The target was a bacterial cytoplasmic protein, or possibly one domain of it. Its binding site combined strand residues with exposed backbone, a neighboring helix bearing hydrophobic and basic side chains, and nearby loops.

Target sequence: MAEPTNGEIRMDAANLYREESYTDLKAGTLRKLVPVKPDGTDDPARAPVFSVATQVMTPAGILPLSGEVAGAKTLEEAVAGFSAAIKQALADLREEMEAVQRERASQIVVPGRNTPPPPPDLLMR

Starting antibody Fv: VH: QVQLVQSGAEVKKPGSSVKVSCKASGYAFEFSLFSWVRQAPGQGLEYLGYIDGVLGNTNYNDKFKGRVTITADKSTSTAYMELSSLRSEDTAVYYCAREILIVGLLKIGVWGQGTMVTVSS VL: DVVMTQSPLSLPVTLGQPASISCRSSQSLLDSNGNTWLYWFQQRPGQSPRRLIYKVSNRASGVPDRFSGSGSGTDFTLKISRVEAEDVGVYYCMQILHLPWTFGQGTKLEIK

Computed backbone of the complex, before any changes:
Amino acid sequence: MAEPTNGEIRMDAANLYREESYTDLKAGTLRKLVPVKPDGTDDPARAPVFSVATQVMTPAGILPLSGEVAGAKTLEEAVAGFSAAIKQALADLREEMEAVQRERASQIVVPGRNTPPPPPDLLMR
Amino acid sequence: QVQLVQSGAEVKKPGSSVKVSCKASGYAFEFSLFSWVRQAPGQGLEYLGYIDGVLGNTNYNDKFKGRVTITADKSTSTAYMELSSLRSEDTAVYYCAREILIVGLLKIGVWGQGTMVTVSS
Amino acid sequence: DVVMTQSPLSLPVTLGQPASISCRSSQSLLDSNGNTWLYWFQQRPGQSPRRLIYKVSNRASGVPDRFSGSGSGTDFTLKISRVEAEDVGVYYCMQILHLPWTFGQGTKLEIK
Repeated sequence: MAEPTNGEIRMDAANLYREESYTDLKAGTLRKLVPVKPDGTDDPARAPVFSVATQVMTPAGILPLSGEVAGAKTLEEAVAGFSAAIKQALADLREEMEAVQRERASQIVVPGRNTPPPPPDLLMR
Repeated sequence: QVQLVQSGAEVKKPGSSVKVSCKASGYAFEFSLFSWVRQAPGQGLEYLGYIDGVLGNTNYNDKFKGRVTITADKSTSTAYMELSSLRSEDTAVYYCAREILIVGLLKIGVWGQGTMVTVSS
Repeated sequence: DVVMTQSPLSLPVTLGQPASISCRSSQSLLDSNGNTWLYWFQQRPGQSPRRLIYKVSNRASGVPDRFSGSGSGTDFTLKISRVEAEDVGVYYCMQILHLPWTFGQGTKLEIK
């Protein structure tokens, strides 16, 4: 994990990954994050991470979704877990949006200072 | 394969309500938009409203606002349309349609078989 | 409401000949992201509508390549390069950018 240092953004050399990207050109994209040492060679002490991404085109606009494929150790396992991972990503986003909406509903309204959170991409109207 | 199966035909009296169901088979209910469209005998298609399975948002055609209620039940993969205060001009075939909203899968969309609703005294 | 106007409303065609259907919207169907939200549907006699074309020119799953869509802004065209007997039915354009979503009046395609 990179630590912040006096406003400078620095890459954490101890937490490097090589990204491999896979897609079926339909449902979305799967990324394999392979841990590497600072010299670029594989780091077998750390396990690979798989993440998924897709886009949902709603009447409100495009909603990007991404999340980790929990417990996947191989590409085959990550592909099998793709559907569950994007469903979980949607559930997490809904929960986050509901939490923000509850917080806004409890605020004292000050003119010009409070706006509702934007929906995921605005409605086409 | 994705199918939409609608409830059977109904004969109703003016002033009553009708609730039409639309059961989706397969997965991806959470990534679907369900819309309702009607077609009076010998006439064209008319939009009633939608429910967004992704965010749970609804929209109703203002022509029908106050009479149309669209809901969904994720556990049974079923969308519903209820039309209240029925009139003879509401006699039509009522269709549900489903779009899968994942961008790379937009070419996959289907319509239900239609539900005839006849409103007569 | 956005008015969708189709022409012709009745289209008799000889088998094997091309057919062309026009659809005009009263407002632009282009959104701020560059997408144009014009769809085409086919309704064969006694059947539910089915989607032929989404977003102007993209064929839906299972639609033969003799169907093509084109156009931009407010003016759109559905073409059938060689009409077959199974193409008989009513064709609708639909816009889904502006609420409420609206359909054209329909074009009835018949074999002469």

Residues were numbered sequentially along each chain, not by an antibody scheme. All structures were computed, and each binding outcome was a prediction from the modelled interface rather than a measurement.

In the starting model, heavy-chain L101 and V103 in CDR-H3 formed backbone hydrogen bonds with target strand residues M57 and Q55. Heavy-chain F31 in CDR-H1 lay between the strands and the helix, against target V56, L65, I86, K87 and L90, while CDR-H2 reached target P59, R94 and M97. Each step was made on the template, the best design up to that point, and compared with it.

## Step 1: light-chain position 32

Light-chain S32->T left predicted affinity essentially unchanged, and the template was kept. Neither serine nor threonine made a lasting target contact from this CDR-L1 position, so the added methyl group probably had nothing to act on.

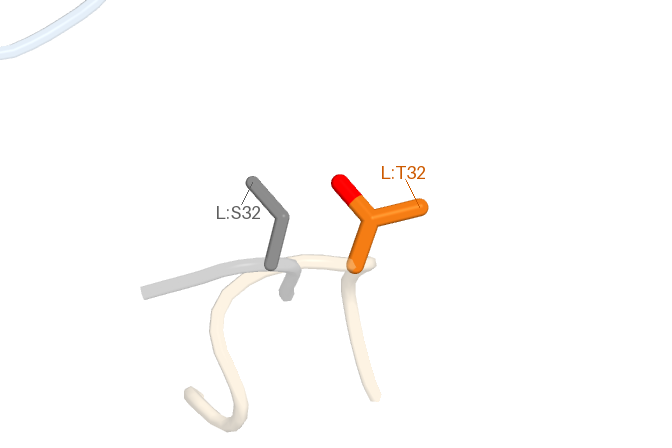
Light-chain S32->T, with the old side chain in gray and the new one in orange; target residues, blue in close-ups, were too distant to be drawn here. Only one of the repeated predictions is pictured each time, with dashes for its possible hydrogen bonds; the text goes by what most predictions agree on, which may be fewer bonds.

## Step 2: CDR-H1, CDR-H3 and CDR-L3

Heavy-chain E30->D + heavy-chain K107->E + light-chain I96->Q was predicted to strengthen binding, and this design became the template. Heavy-chain E30 had rested against target K87 and L90, whereas the shorter aspartate formed a salt bridge with target R94. Heavy-chain K107 had lacked a stable partner, and reversing its charge produced a salt bridge with target K26. Light-chain Q96 only grazed target R113, where isoleucine had made no persistent contact.

Pairing acidic side chains with the target's basic ones was a plausible source of the gain, although the step did not separate the three substitutions.

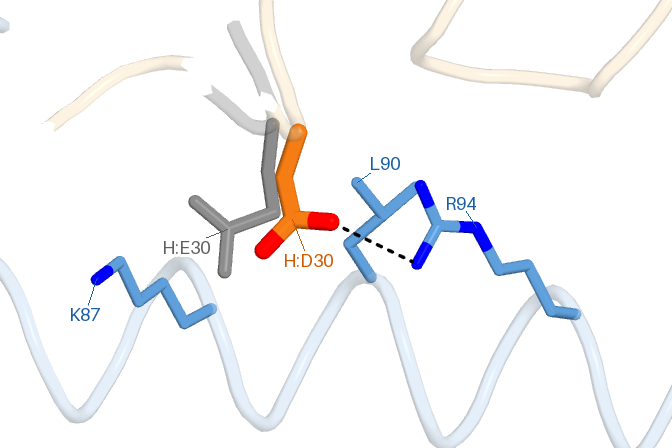
Heavy-chain E30->D beside target K87, L90 and R94.

## Step 3: heavy-chain position 53

With heavy-chain G53->S, the modelled interaction stayed about as strong, and the template retained glycine. Both residues hydrogen-bonded to target R94 through the CDR-H2 backbone, an interaction that needs no side chain. Nearby, heavy-chain L55 gained contact with target L63 without evident benefit.

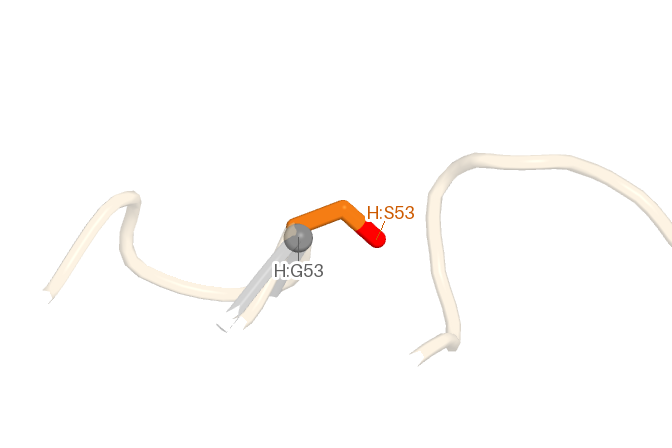
Heavy-chain G53->S, with no target residue near enough to be drawn.

## Step 4: heavy-chain position 102

Predicted affinity rose with heavy-chain I102->L, which was carried forward. Isoleucine had packed against target loop residue A27, while leucine lightly brushed T54, Q55 and V56 on the strand and I86 on the helix. Heavy-chain L105 also lost its contact with target K26.

These contacts did not readily explain the gain. Leucine branches farther from the backbone than isoleucine and may have fitted more easily between heavy-chain L101 and V103 as they paired with the target strand.

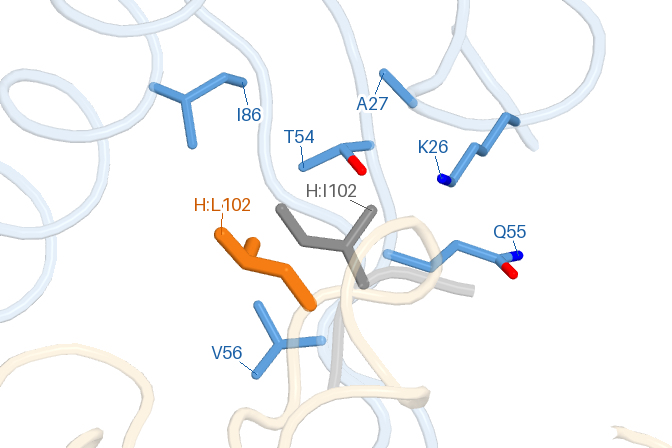
Heavy-chain I102->L with target K26, A27, T54, Q55, V56 and I86.

## Step 5: heavy-chain position 52

The modelled interface improved with heavy-chain D52->E, and glutamate entered the template. The substitution kept the negative charge in CDR-H2 and lengthened the side chain by one methylene group. Neither residue engaged the target consistently, so direct contacts offered no explanation.

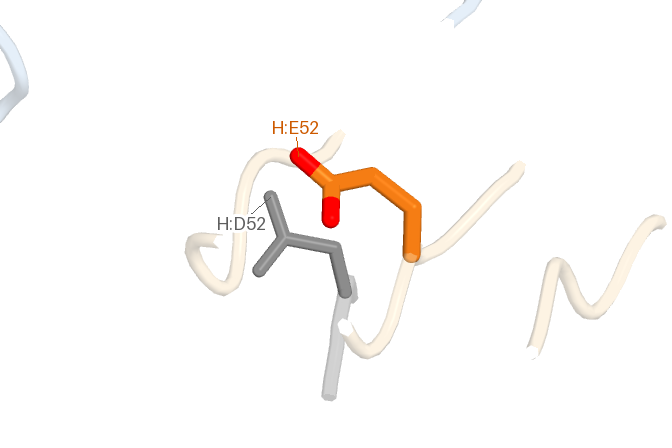
Heavy-chain D52->E, with no target residue within drawing range.

## Step 6: heavy-chain position 102

The reversion heavy-chain L102->I was predicted to weaken binding, so leucine stayed. Isoleucine returned to target A27, heavy-chain L105 again lay against target K26, and heavy-chain G104 gained a backbone hydrogen bond to that lysine. Heavy-chain L106, however, lost its packing against target M57.

The result agreed with step 4. Both comparisons suggested that light contact with the strand and helix suited this position better than closer packing against the target loop.

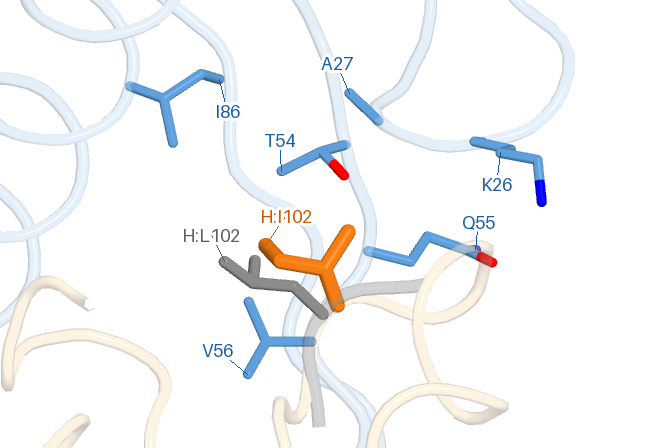
Heavy-chain L102->I among target K26, A27, T54, Q55, V56 and I86.

## Step 7: heavy-chain positions 30, 52 and 102

Heavy-chain D30->E + E52->D + L102->I made the modelled interaction weaker and was not retained. Heavy-chain E30 kept contact with target L90 but lacked the salt bridge that aspartate had made with R94. Heavy-chain D52 skimmed target P59, and heavy-chain I102 again met target A27. Elsewhere, heavy-chain V54 and L105 gained packing against target L90 and K26, respectively, and light-chain N33 lost contact with target I62.

Heavy-chain K74 no longer sat close to the like-charged target R94, but any relief from this was evidently insufficient. The decline was consistent with steps 5 and 6, so the share due to position 30 could not be determined.

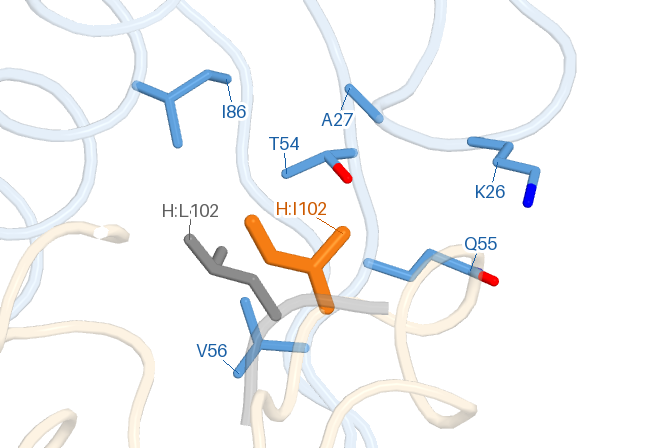
Heavy-chain L102->I, shown with target K26, A27, T54, Q55, V56 and I86.

## Step 8: heavy-chain position 30

Predicted affinity fell sharply with heavy-chain D30->P, and the template was unchanged. Aspartate had packed against target L90 and paired with R94, whereas proline made only glancing contact with either. Heavy-chain F31 lost target L65, heavy-chain E107 lost its salt bridge with target K26, and light-chain N33 lost target I62. New contacts from heavy-chain L55 to target L63 and from heavy-chain G104 to the target K26 backbone did not compensate.

Proline removed the charge and restricted the backbone, which may also have disturbed the seating of the adjacent phenylalanine.

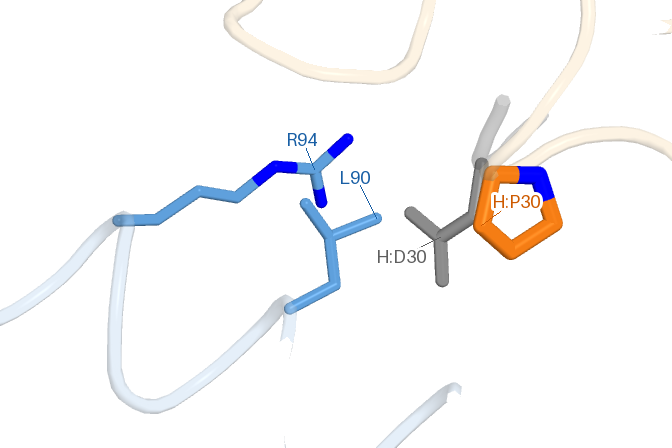
Heavy-chain D30->P next to target L90 and R94.

## Step 9: heavy-chain position 103

Heavy-chain V103->I had no appreciable effect on predicted affinity, and valine was kept. Both residues formed the backbone hydrogen bond with target Q55 and packed against Q55 and M57. Both are beta-branched and suit an extended strand, which probably made them interchangeable here.

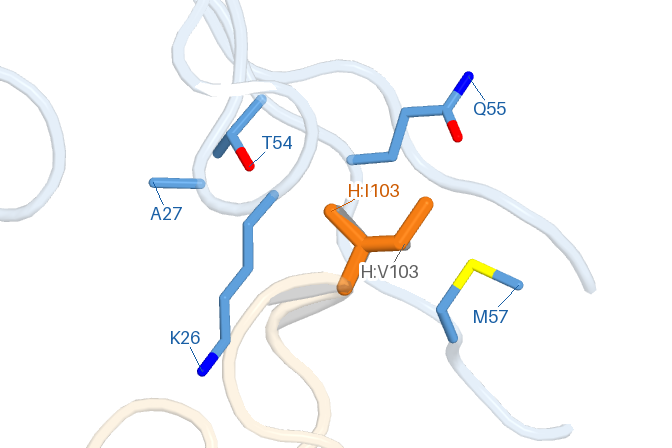
Heavy-chain V103->I with target K26, A27, T54, Q55 and M57.

## Step 10: heavy-chain positions 31, 50 and 55

Heavy-chain F31->A + Y50->Q + L55->D was predicted to destabilize the complex severely and was discarded. In the template, heavy-chain F31 occupied the largely hydrophobic patch between strands and helix, heavy-chain Y50 lay against target P59, and heavy-chain L55 met target M97.

The variant could not be placed reliably on the target, so its contacts were unknown. Replacing large packing side chains with small, polar or charged ones probably removed much of the hydrophobic contact, but no single substitution could be blamed.

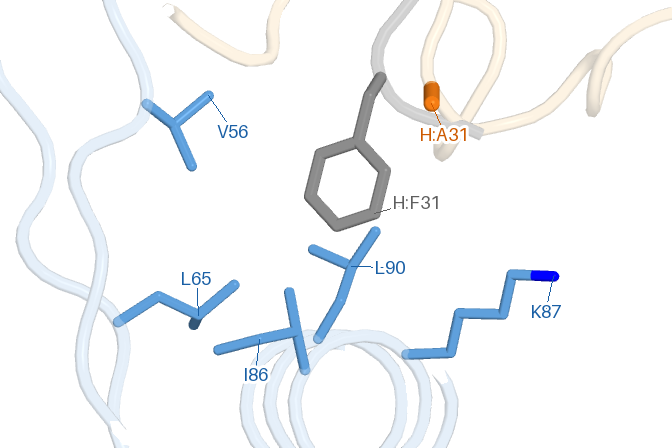
Heavy-chain F31->A, with the variant overlaid on the earlier design's pose beside target V56, L65, I86, K87 and L90.

## Step 11: heavy-chain position 30

The modelled interface deteriorated greatly with heavy-chain D30->M, so aspartate remained. No dependable binding arrangement emerged for this variant. Methionine could in principle pack against target L90, as aspartate had, but could not form the salt bridge with R94. Because methionine lacks proline's backbone constraint, this result and step 8 together pointed to loss of the carboxylate as a likely common cause.

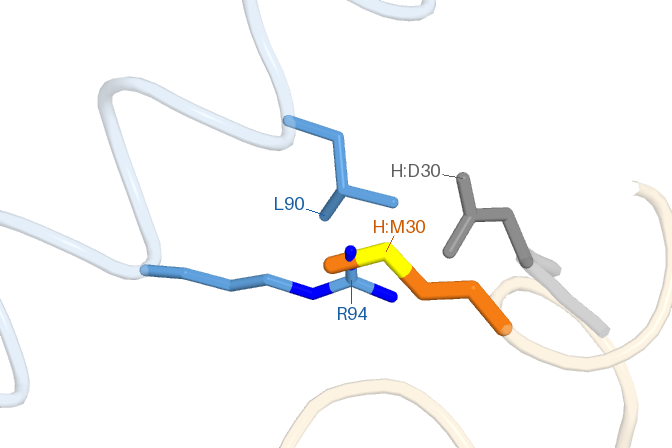
Heavy-chain D30->M, with the variant superimposed on the earlier design's pose near target L90 and R94.

## Step 12: heavy-chain positions 30, 106 and 109

With heavy-chain D30->E + L106->G + G109->N, the modelled interaction became much weaker, and the template stood. Heavy-chain E30 lay against target K87 and L90 without bridging to R94. Glycine at heavy-chain position 106 gave up the leucine's packing against target M57, and position 109 had no regular target contact before or after.

The binder shifted, losing the salt bridge from heavy-chain E107 to target K26 and the contact from light-chain N33 to target I62, while heavy-chain L55 reached target L63. Weakened anchoring at both helix and strand may have allowed the shift, though the individual effects were unresolved.

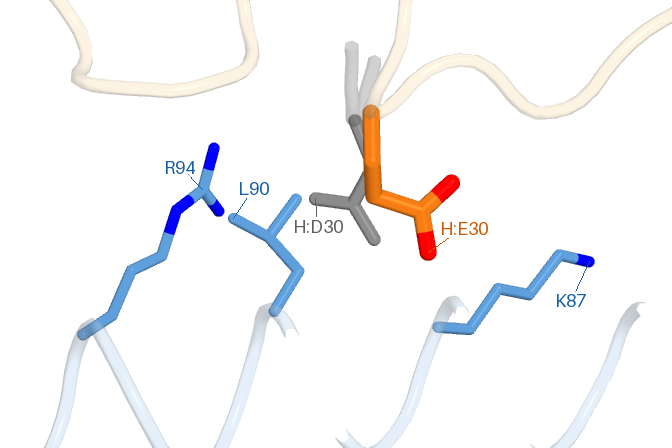
Heavy-chain D30->E alongside target K87, L90 and R94.

## Step 13: heavy-chain positions 54, 57 and 107

Heavy-chain V54->T + N57->D + E107->Y was predicted to weaken binding greatly and was not adopted. Heavy-chain V54 had packed against target V56 and hydrogen-bonded through its backbone to R94, but the more polar threonine lay against target P59 instead. Heavy-chain D57 faintly touched that proline, where asparagine had had no stable partner. Heavy-chain Y107 lost the salt bridge with target K26 and found no lasting replacement.

The binder took a different pose, so these changes may have reflected overall repositioning as much as the chemistry of any one substitution.

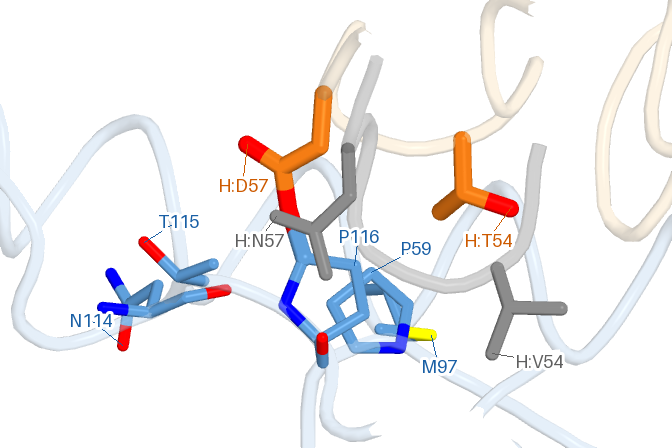
Heavy-chain V54->T + N57->D, with the old binder overlaid on the new pose and target P59, M97, N114, T115 and P116 drawn.

## Step 14: heavy-chain positions 30, 55 and 103

Predicted affinity fell with heavy-chain D30->E + L55->F + V103->I, and the template was kept. Heavy-chain E30 again touched target L90 without bridging to R94. Heavy-chain F55 extended the leucine's contact with target M97 to L63, R94 and V110, but neighboring heavy-chain V54 lost target V56. Heavy-chain I103 preserved the valine's contacts.

Since V103->I alone had been neutral, the loss more likely arose at position 30 or 55. The broader aromatic contact did not rescue this combination.

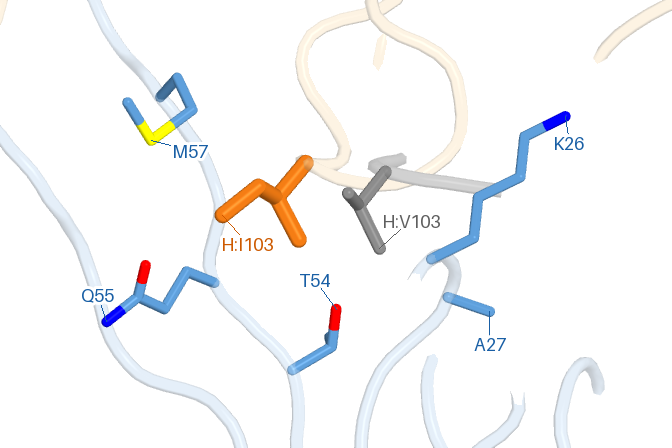
Heavy-chain V103->I near target K26, A27, T54, Q55 and M57.

## Final design and target preferences

The best design was the template established in step 5, whose predicted affinity was far higher than that of the starting Fv. It carried heavy-chain E30->D + D52->E + I102->L + K107->E and light-chain I96->Q, and its interface was modelled with confidence.

Final sequence: VH: QVQLVQSGAEVKKPGSSVKVSCKASGYAFDFSLFSWVRQAPGQGLEYLGYIEGVLGNTNYNDKFKGRVTITADKSTSTAYMELSSLRSEDTAVYYCAREILLVGLLEIGVWGQGTMVTVSS VL: DVVMTQSPLSLPVTLGQPASISCRSSQSLLDSNGNTWLYWFQQRPGQSPRRLIYKVSNRASGVPDRFSGSGSGTDFTLKISRVEAEDVGVYYCMQQLHLPWTFGQGTKLEIK

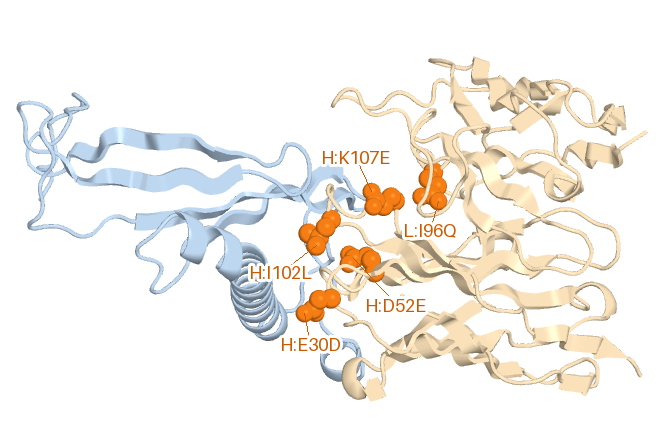
The whole final complex, with the target in pale blue, the binder in pale orange and side chains that differ from the start as orange spheres.

The predictions favored a hydrophobic interface with backbone pairing to the target strand, flanked by acidic partners for the target's basic residues. Heavy-chain L101 and V103 supplied the pairing at target M57 and Q55, and position 103 accepted valine or isoleucine. The aromatic heavy-chain F31 spanned strands and helix, while the aliphatic heavy-chain V54 and L55 met target V56 and M97. Heavy-chain L106 and light-chain W37 packed against target M57, and heavy-chain L33 and Y50 joined light-chain W101 around target P59.

The clearest side-chain preference was for aspartate at heavy-chain position 30, opposite target R94. Glutamate never formed that salt bridge, although it was compared only alongside other substitutions. Single substitutions also favored leucine over isoleucine at heavy-chain 102 and glutamate over aspartate at heavy-chain 52, for reasons the contacts left open. Glutamate at heavy-chain 107 complemented target K26, but its contribution, like that of light-chain Q96, was never isolated.

The predictions argued against proline or methionine at heavy-chain 30, and against combinations that made the hydrophobic positions small or polar or removed the acidic partner of target K26. Additional contacts alone were not a reliable sign of higher predicted affinity.